# Substitutions in an antibody Fv modelled against universal stress protein

The target was universal stress protein, with the sequence: MLYQHILVPIDGSETSMVAMKEAIKLGKVLNSKITVVQVMALDPFIADVYVKTGQTNELIERTRTYLLDILEKAKQEFANEGITVETKLLEGFVVHEEIIQAAQDLNADLIVMGSHGRTGVRKLVLGSVAQKVLGESHIPVLIVR

The starting Fv, numbered sequentially along each chain, was: VH: QVQLQESGPGLVKPSETLSLTCTVSGFSVSQYYIHWVRQAPGKGLEWLGVIGYSGYAYYNTPFTSRLTISVDTSKNQFSLKLSSVTAADTAVYYCARRSNGSFDHWGQGTLVTVSS VL: EIVLTQSPDFQSVTPKEKVTITCRASQSMYQTKHWYQQKPDQSPKLLIKHTSELASGIPSRFSGSGSGTDFTLTINSLEAEDAATYYCQQYVFMFYTFGQGTKLEIK

Predicted complex (target, then binder):
Amino acid sequence: MLYQHILVPIDGSETSMVAMKEAIKLGKVLNSKITVVQVMALDPFIADVYVKTGQTNELIERTRTYLLDILEKAKQEFANEGITVETKLLEGFVVHEEIIQAAQDLNADLIVMGSHGRTGVRKLVLGSVAQKVLGESHIPVLIVR
Amino acid sequence: QVQLQESGPGLVKPSETLSLTCTVSGFSVSQYYIHWVRQAPGKGLEWLGVIGYSGYAYYNTPFTSRLTISVDTSKNQFSLKLSSVTAADTAVYYCARRSNGSFDHWGQGTLVTVSS
Amino acid sequence: EIVLTQSPDFQSVTPKEKVTITCRASQSMYQTKHWYQQKPDQSPKLLIKHTSELASGIPSRFSGSGSGTDFTLTINSLEAEDAATYYCQQYVFMFYTFGQGTKLEIK
């Protein structure tokens, strides 16, 4: 069974970049479609305040611009390896739920992600997002360290 | 096969609480956000609020004091309650499924009239 | 608060003509727009997602484009069944806003 559509969640961390490099290797060998996703997850109470006042959405828009820049850099890294990818910014309240929903909506058959995110400072085997994706995913998950 | 169906009383008296249910099938309630949208007769669509996978609900600002959205996963049902209704709350009420940022499936809608 | 203003509010159109509907956001925000079609006495139906991507089962005569504050829905070669009201939509983080709608009628 070949992996035809690989979902690659990133957050700009070193482990997400290592995961991207593994997805490049897999995409070259398997000729897979690749979609790279980044989740913007904000505290719901903070998000409500900013949405209510459209002219003070500056923090949300700066965050969005920052995350879109991460996605564009990832798109360029795949392009440098001869692979054209789709990128998507996902918005929601809970990171792992958006990853799992994106995999389902996009009909992905593999998730490739890093073992830790930006705040992986504890000596755990897996960060909390990776643990939750593994626990809730109905498709294979490749964790890269 | 994805279906959403709104139901509830067609007539509600002013100052009372409007109460609706949205019964879903063909997908897992734990994997999708459900939104409520209403449409006053002859008017446009108005977004009311959303409930997520874990039961957290968030409301359009004008409704934060009057609106409650909830989920009963054992019944595959979402509920909407709007308190202290007036004639301005007369509308067709829809529930809709969010997928990848858009509303890809909508219920049929149910008309609620607020009248004495 | 973000307001989406559609233009025109109403248009009487002839079959086979090209029709363009505009949606203008009150602020320039990085956001895509979704478009919905609502025929009389029916629920809205998703037409265009993410500014330019056709939803499943939507005829290729429909297209969307735009950026910044200005977005358009285009119907190339209008058909009689396209008589409906069209709504643009955007969201900021999980909070949604609809335009006021554009009603198209067949002459």

No binder described here was made or assayed, and all structures and binding effects were computed.

## Heavy CDR-H1 and the CDR3 loops

In silico, heavy Ser99→Trp + light Tyr91→Trp sharply lowered predicted affinity. In the starting design, the CDR-H3 serine had hydrogen-bonded to target Asp105 and the CDR-L3 tyrosine had rested against target Glu91. The variant could not be placed reliably on the target, perhaps because one or both indole rings were too bulky. The starting design remained the parent sequence.

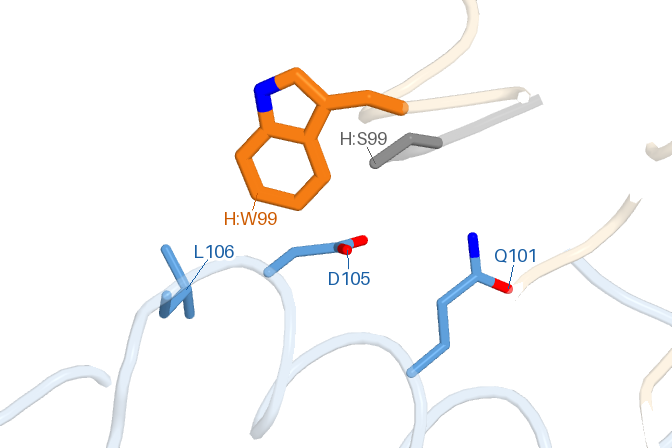
Heavy Ser99→Trp near target Gln101, Asp105 and Leu106, with the old side chain gray, the new one orange and target residues blue. Only one of the repeated predictions is pictured each time, with dashes for its possible hydrogen bonds; the description keeps to bonds found in a majority of the models.

The next step introduced heavy Gln31→Arg + heavy Ser99→Lys, and predicted affinity rose. In CDR-H1, the backbone hydrogen bond of residue 31 moved from target Gln101 to Gln104, and the arginine also reached target His138. The lysine lost the serine's hydrogen bond and only grazed target Asp105. Added positive charge may have suited this acidic surface, although neither residue formed a salt bridge. Both substitutions were carried forward.

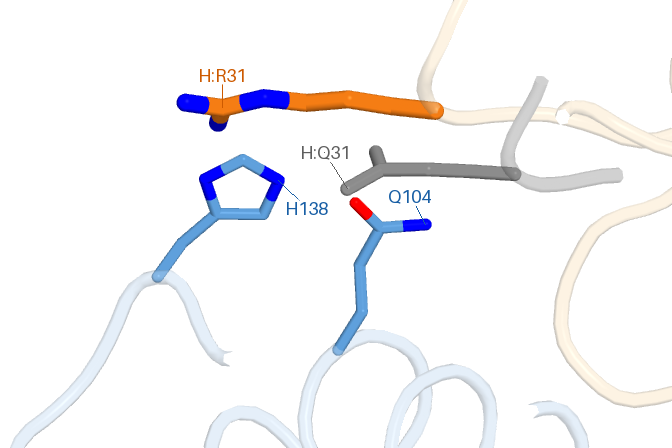
Heavy Gln31→Arg beside target Gln104 and His138.

## The light-chain loops and neighbouring CDR-H3

Binding was evaluated for light Gln27→Leu + light Gln31→Val + light Val92→Phe, which neither helped nor hurt appreciably in the prediction. In CDR-L3, phenylalanine extended the valine's contacts with target Tyr50 and Val51 to Leu42, Ala47 and Ile60. Replacing the CDR-L1 glutamines, however, removed hydrogen bonds to target Gly54, Thr56 and Glu91. The added nonpolar packing may have offset these losses, and the parent sequence was kept.

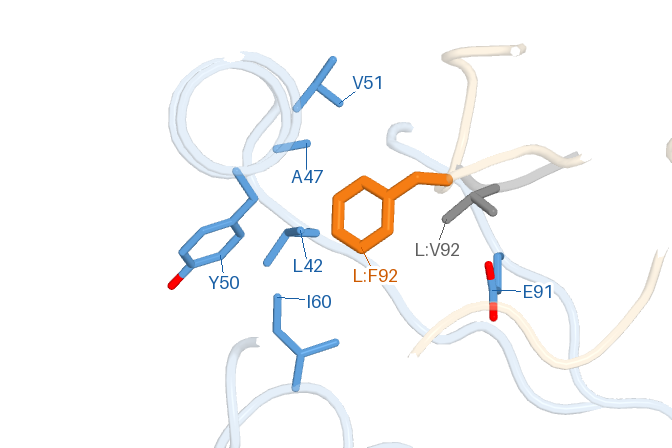
Light Val92→Phe among target Leu42, Ala47, Tyr50, Val51 and Ile60.

Relative to the parent sequence, light Met29→Asp + light Tyr30→His + light Met94→Phe weakened the modelled association. Aspartate lost the methionine's contact with target Tyr50, while histidine kept target Arg64 and exchanged Glu61 for Leu68. Light residue 94 lay against target Phe93 as before, but light Phe93 and Phe95 lost contact with that ring. Poorer packing around the target's aromatic residues was a plausible cause, and the set was dropped.

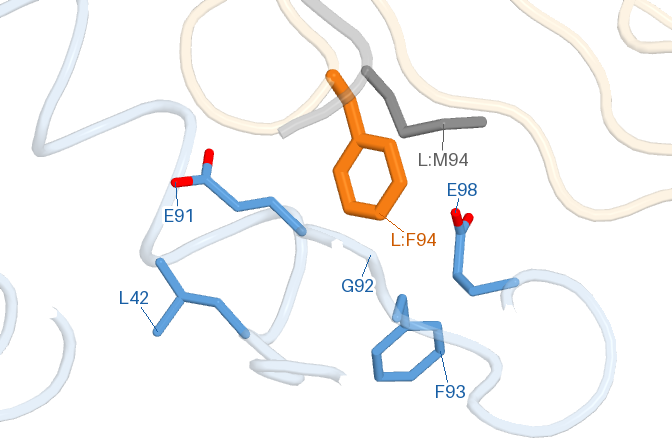
Light Met94→Phe near target Leu42, Gly92 and Phe93.

The set heavy Arg98→Lys + light Tyr30→Asp + light Phe93→Pro fell far short of the parent sequence in predicted binding and was discarded. No dependable bound structure emerged. The arginine had only brushed target Glu98 and Gln101, and the tyrosine had leaned on target Glu61 and Arg64. Light Phe93 had nestled among target Met40, Leu42, Ala47, Tyr50 and Glu91–Phe93. Proline probably could not fill that space, and aspartate may have repelled target Glu61, but neither effect was isolated.

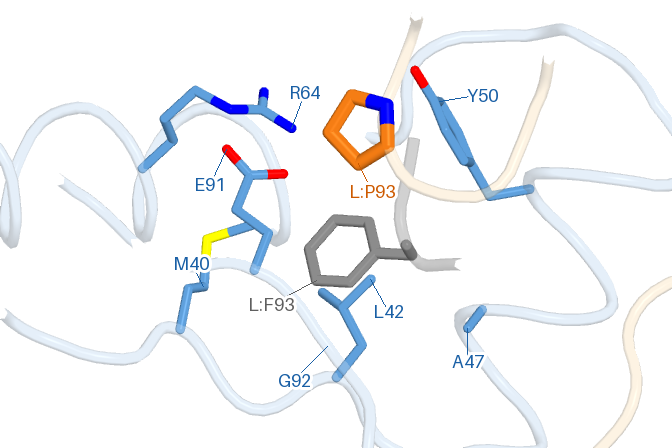
Light Phe93→Pro among target Met40, Leu42, Ala47, Tyr50 and Glu91.

## CDR-H2 and the surrounding loops

With heavy Arg31→Thr + heavy Tyr53→Leu, the binder was expected to hold the target much as before. Threonine made only glancing contact with target Gln104 and His138, where arginine had been firmly engaged. In CDR-H2, leucine preserved the packing against target Glu97 and added a hydrogen bond through its backbone, possibly in compensation. Neither substitution was retained.

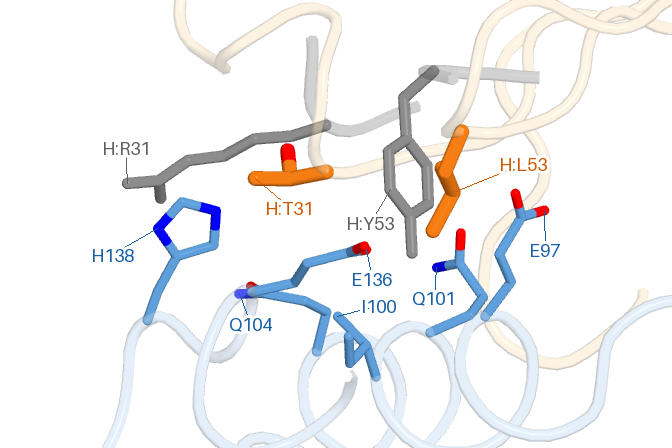
Heavy Arg31→Thr + heavy Tyr53→Leu near target Glu97, Gln101, Gln104 and His138.

In silico, heavy Tyr58→Val + light Met29→Val left predicted affinity essentially unaltered. The heavy-chain valine still touched target Phe93 but no longer reached Pro44, and heavy Tyr56 gained contact with target Phe93. The light-chain valine fell short of target Tyr50. Neither larger side chain therefore appeared essential, and the parent sequence stood.

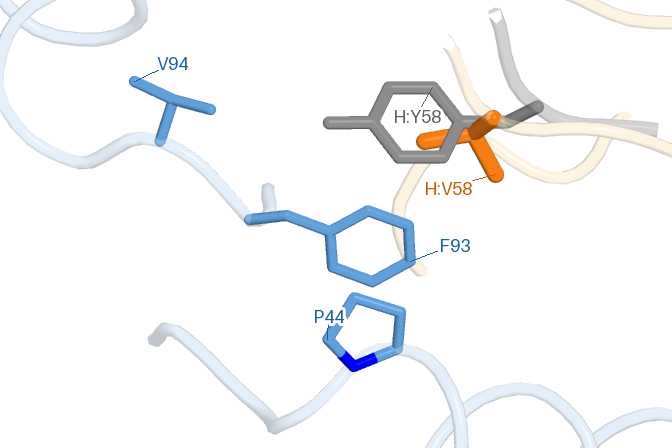
Heavy Tyr58→Val beside target Pro44, Phe93 and Val94.

The binder was then modified through heavy Arg31→Gln + heavy Tyr58→Val + heavy Lys99→Tyr, and its computed affinity fell. Glutamine still contacted target Gln104 and His138, and the new tyrosine hydrogen-bonded to the backbone of target Asp105, but heavy Tyr33 lost its bond to target Glu97. Because the valine had been tolerated in the previous step, removal of two positive charges was a likelier explanation. The set was rejected.

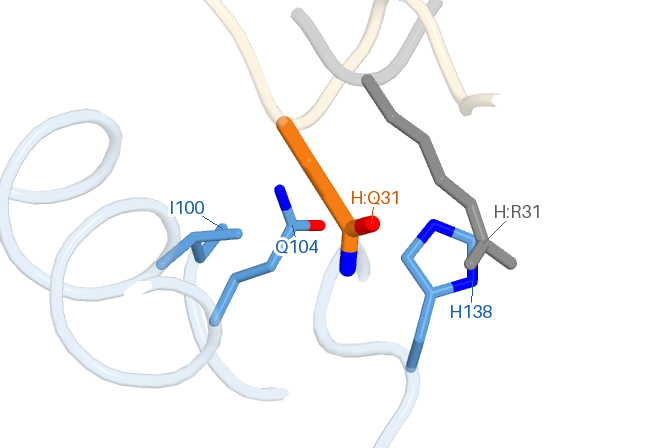
Heavy Arg31→Gln beside target Ile100, Gln104 and His138.

Binding was evaluated for heavy Tyr53→Pro + heavy Tyr58→Arg, which helped in the prediction. Proline maintained the contact with target Glu97. Arginine gave up target Pro44 but stayed against Phe93 and formed a salt bridge with Asp48, a helical residue that heavy Thr61 and light Phe95 ceased to contact. A long side chain with a charged tip seemed well suited to these aromatic and acidic neighbours, although its share of the gain was not isolated. Both substitutions entered the parent sequence.

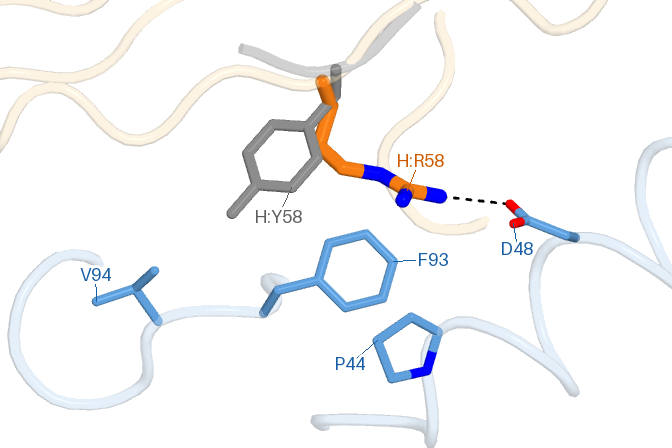
Heavy Tyr58→Arg among target Pro44, Asp48, Phe93 and Val94.

## CDR-L3 and the heavy-chain contacts around target Gln104

Relative to the parent sequence, light Phe93→Tyr + light Phe95→Tyr did not appreciably alter the predicted association. Light Tyr93 hydrogen-bonded to the backbones of target Met40 and Leu42, and through its own backbone to target Glu91, while losing contact with Tyr50. Light Tyr95 kept target Val51 and bonded to Asp48. The cost of stripping water from the hydroxyls may have cancelled the new bonds, and the pair was not adopted.

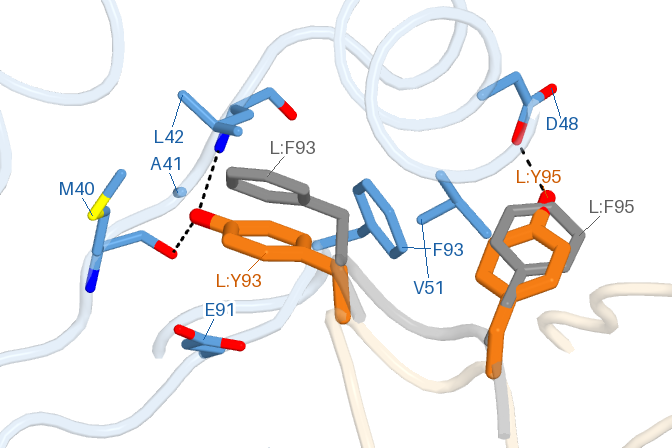
Light Phe93→Tyr + light Phe95→Tyr near target Met40, Leu42, Asp48, Val51 and Glu91.

The set heavy Tyr32→Phe + heavy Gly101→Gln + light Phe93→Tyr outperformed the parent sequence in computed binding and replaced it. Heavy residue 32 still rested on target Gln104, and heavy residue 101 still only skimmed target Asp105. Light Tyr93 now hydrogen-bonded to the target backbone at Met40, Ala41, Leu42 and Gly92, and through its own backbone to target Glu91. This network was the most visible change, but the same tyrosine had brought no gain in the preceding pair, so it could not take sole credit.

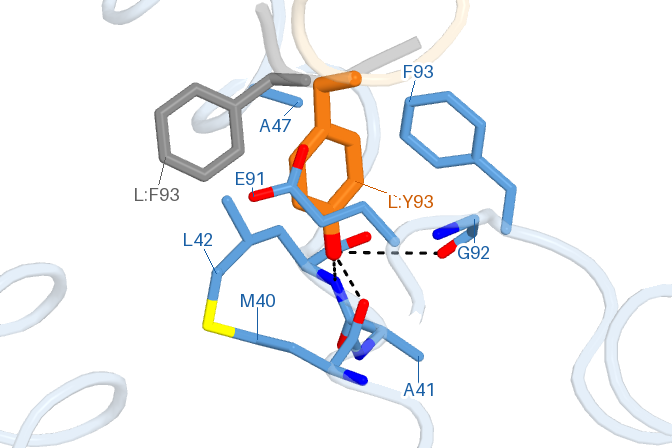
Light Phe93→Tyr among target Met40, Ala41, Leu42, Glu91 and Gly92.

With heavy Arg31→Lys + light Tyr91→Arg, the binder was predicted to bind about as avidly as before. Lysine preserved the backbone hydrogen bonds to target Gln101 and Gln104 and the contact with His138. Light Arg91 bonded to the backbone of target Glu91, as tyrosine had. The replacements apparently served the same roles, and the parent sequence was unchanged.

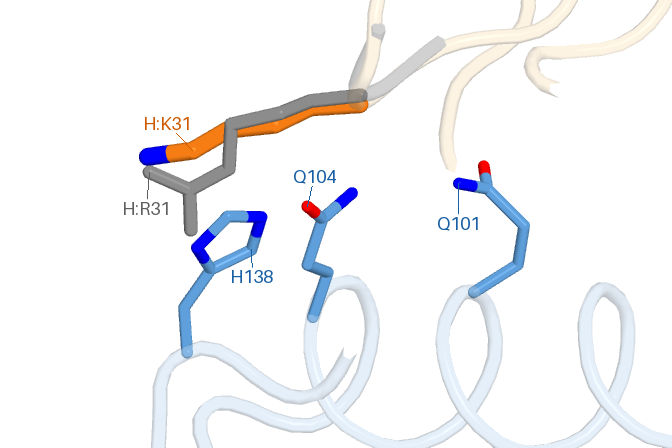
Heavy Arg31→Lys beside target Gln101, Gln104 and His138.

## CDR-H2 at target Glu97 and Asp48

In silico, heavy Pro53→Gly + heavy Ser54→Gln greatly reduced predicted affinity. Glycine made no stable contact where proline had met target Glu97. Serine had bonded to that carboxylate through both backbone and side chain, whereas glutamine merely lay against target Glu97 and Glu136. A more flexible loop and a longer side chain may have disrupted a close polar fit. The pair was discarded.

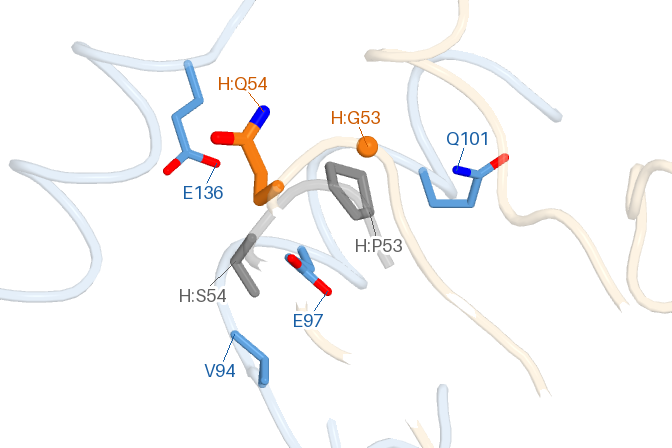
Heavy Pro53→Gly + heavy Ser54→Gln near target Val94, Glu97, Gln101 and Glu136.

When the binder was modified through heavy Arg31→His + heavy Arg58→Ile, its modelled affinity fell. Histidine remained well engaged, hydrogen-bonding to target Gln104 and the backbone of Glu136. Isoleucine retained target Phe93 but could not pair with Asp48, and light Gln31 and Tyr91 lost their bonds to target Glu91. The missing salt bridge probably contributed, and neither substitution was kept.

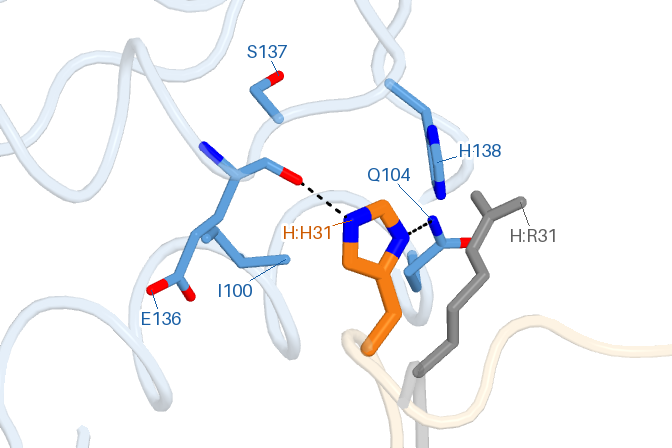
Heavy Arg31→His among target Ile100, Gln104, Glu136 and His138.

Binding was evaluated for heavy Arg58→Leu + light Gln27→Asn, which hurt it severely in the prediction. Leucine likewise kept target Phe93 and forfeited the salt bridge to Asp48. The shorter asparagine lost target Gly54, and light Met29 and Gln31 disengaged from target Tyr50 and Glu91. Loosening both CDR-H2 and CDR-L1 may explain the size of the drop. The parent sequence was retained.

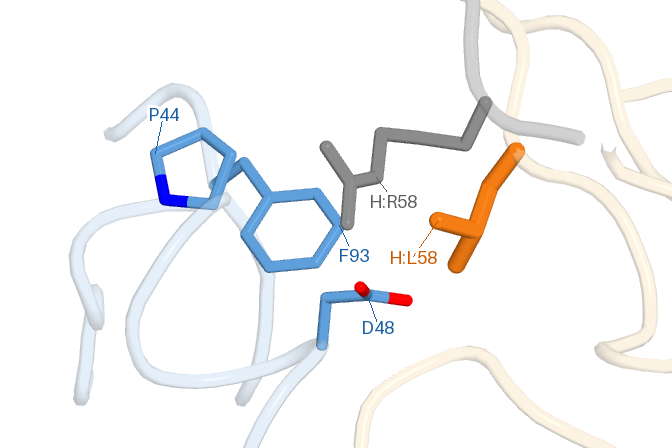
Heavy Arg58→Leu beside target Pro44, Asp48 and Phe93.

## The whole interface

The best design carried heavy Gln31→Arg + heavy Tyr32→Phe + heavy Tyr53→Pro + heavy Tyr58→Arg + heavy Ser99→Lys + heavy Gly101→Gln + light Phe93→Tyr. It was predicted to bind far better than the starting Fv, with a confidently modelled interface.

Its sequence was: VH: QVQLQESGPGLVKPSETLSLTCTVSGFSVSRFYIHWVRQAPGKGLEWLGVIGPSGYARYNTPFTSRLTISVDTSKNQFSLKLSSVTAADTAVYYCARRKNQSFDHWGQGTLVTVSS VL: EIVLTQSPDFQSVTPKEKVTITCRASQSMYQTKHWYQQKPDQSPKLLIKHTSELASGIPSRFSGSGSGTDFTLTINSLEAEDAATYYCQQYVYMFYTFGQGTKLEIK

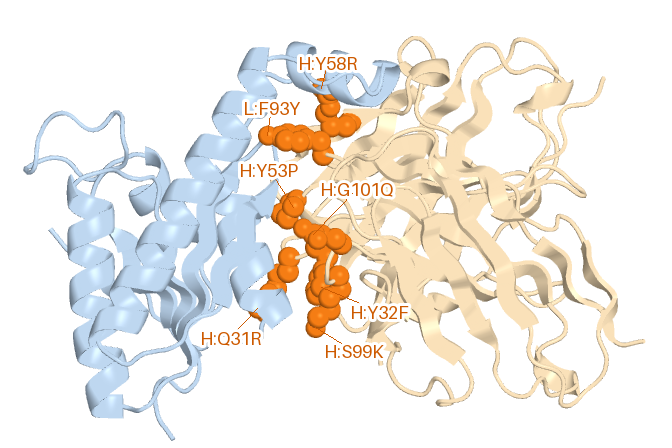
The final complex, with the target pale blue, the binder pale orange and side chains that differ from the start as orange spheres.

The predictions favored positive and hydrogen-bonding groups facing the target's acidic residues. Heavy Arg58 paired with target Asp48, heavy Arg98 paired with target Glu98, and heavy Tyr33 and the small heavy Ser54 bonded to target Glu97. Basic residues at heavy 31 and 99 were favored together, although position 31 tolerated threonine in one pair. On the light chain, the predictions favored an aromatic ring at 93 beside target Met40 and Leu42, with tyrosine in the best combination. Light Tyr30, Met94 and Phe95 supplied the surrounding packing.

The predictions disfavored sets that replaced heavy Arg58 with an aliphatic residue, put glycine and glutamine at heavy 53 and 54, placed tryptophan at heavy 99 and light 91, or introduced aspartate into CDR-L1 or proline at light 93. Because every step combined substitutions, these preferences applied most securely to the combinations tried.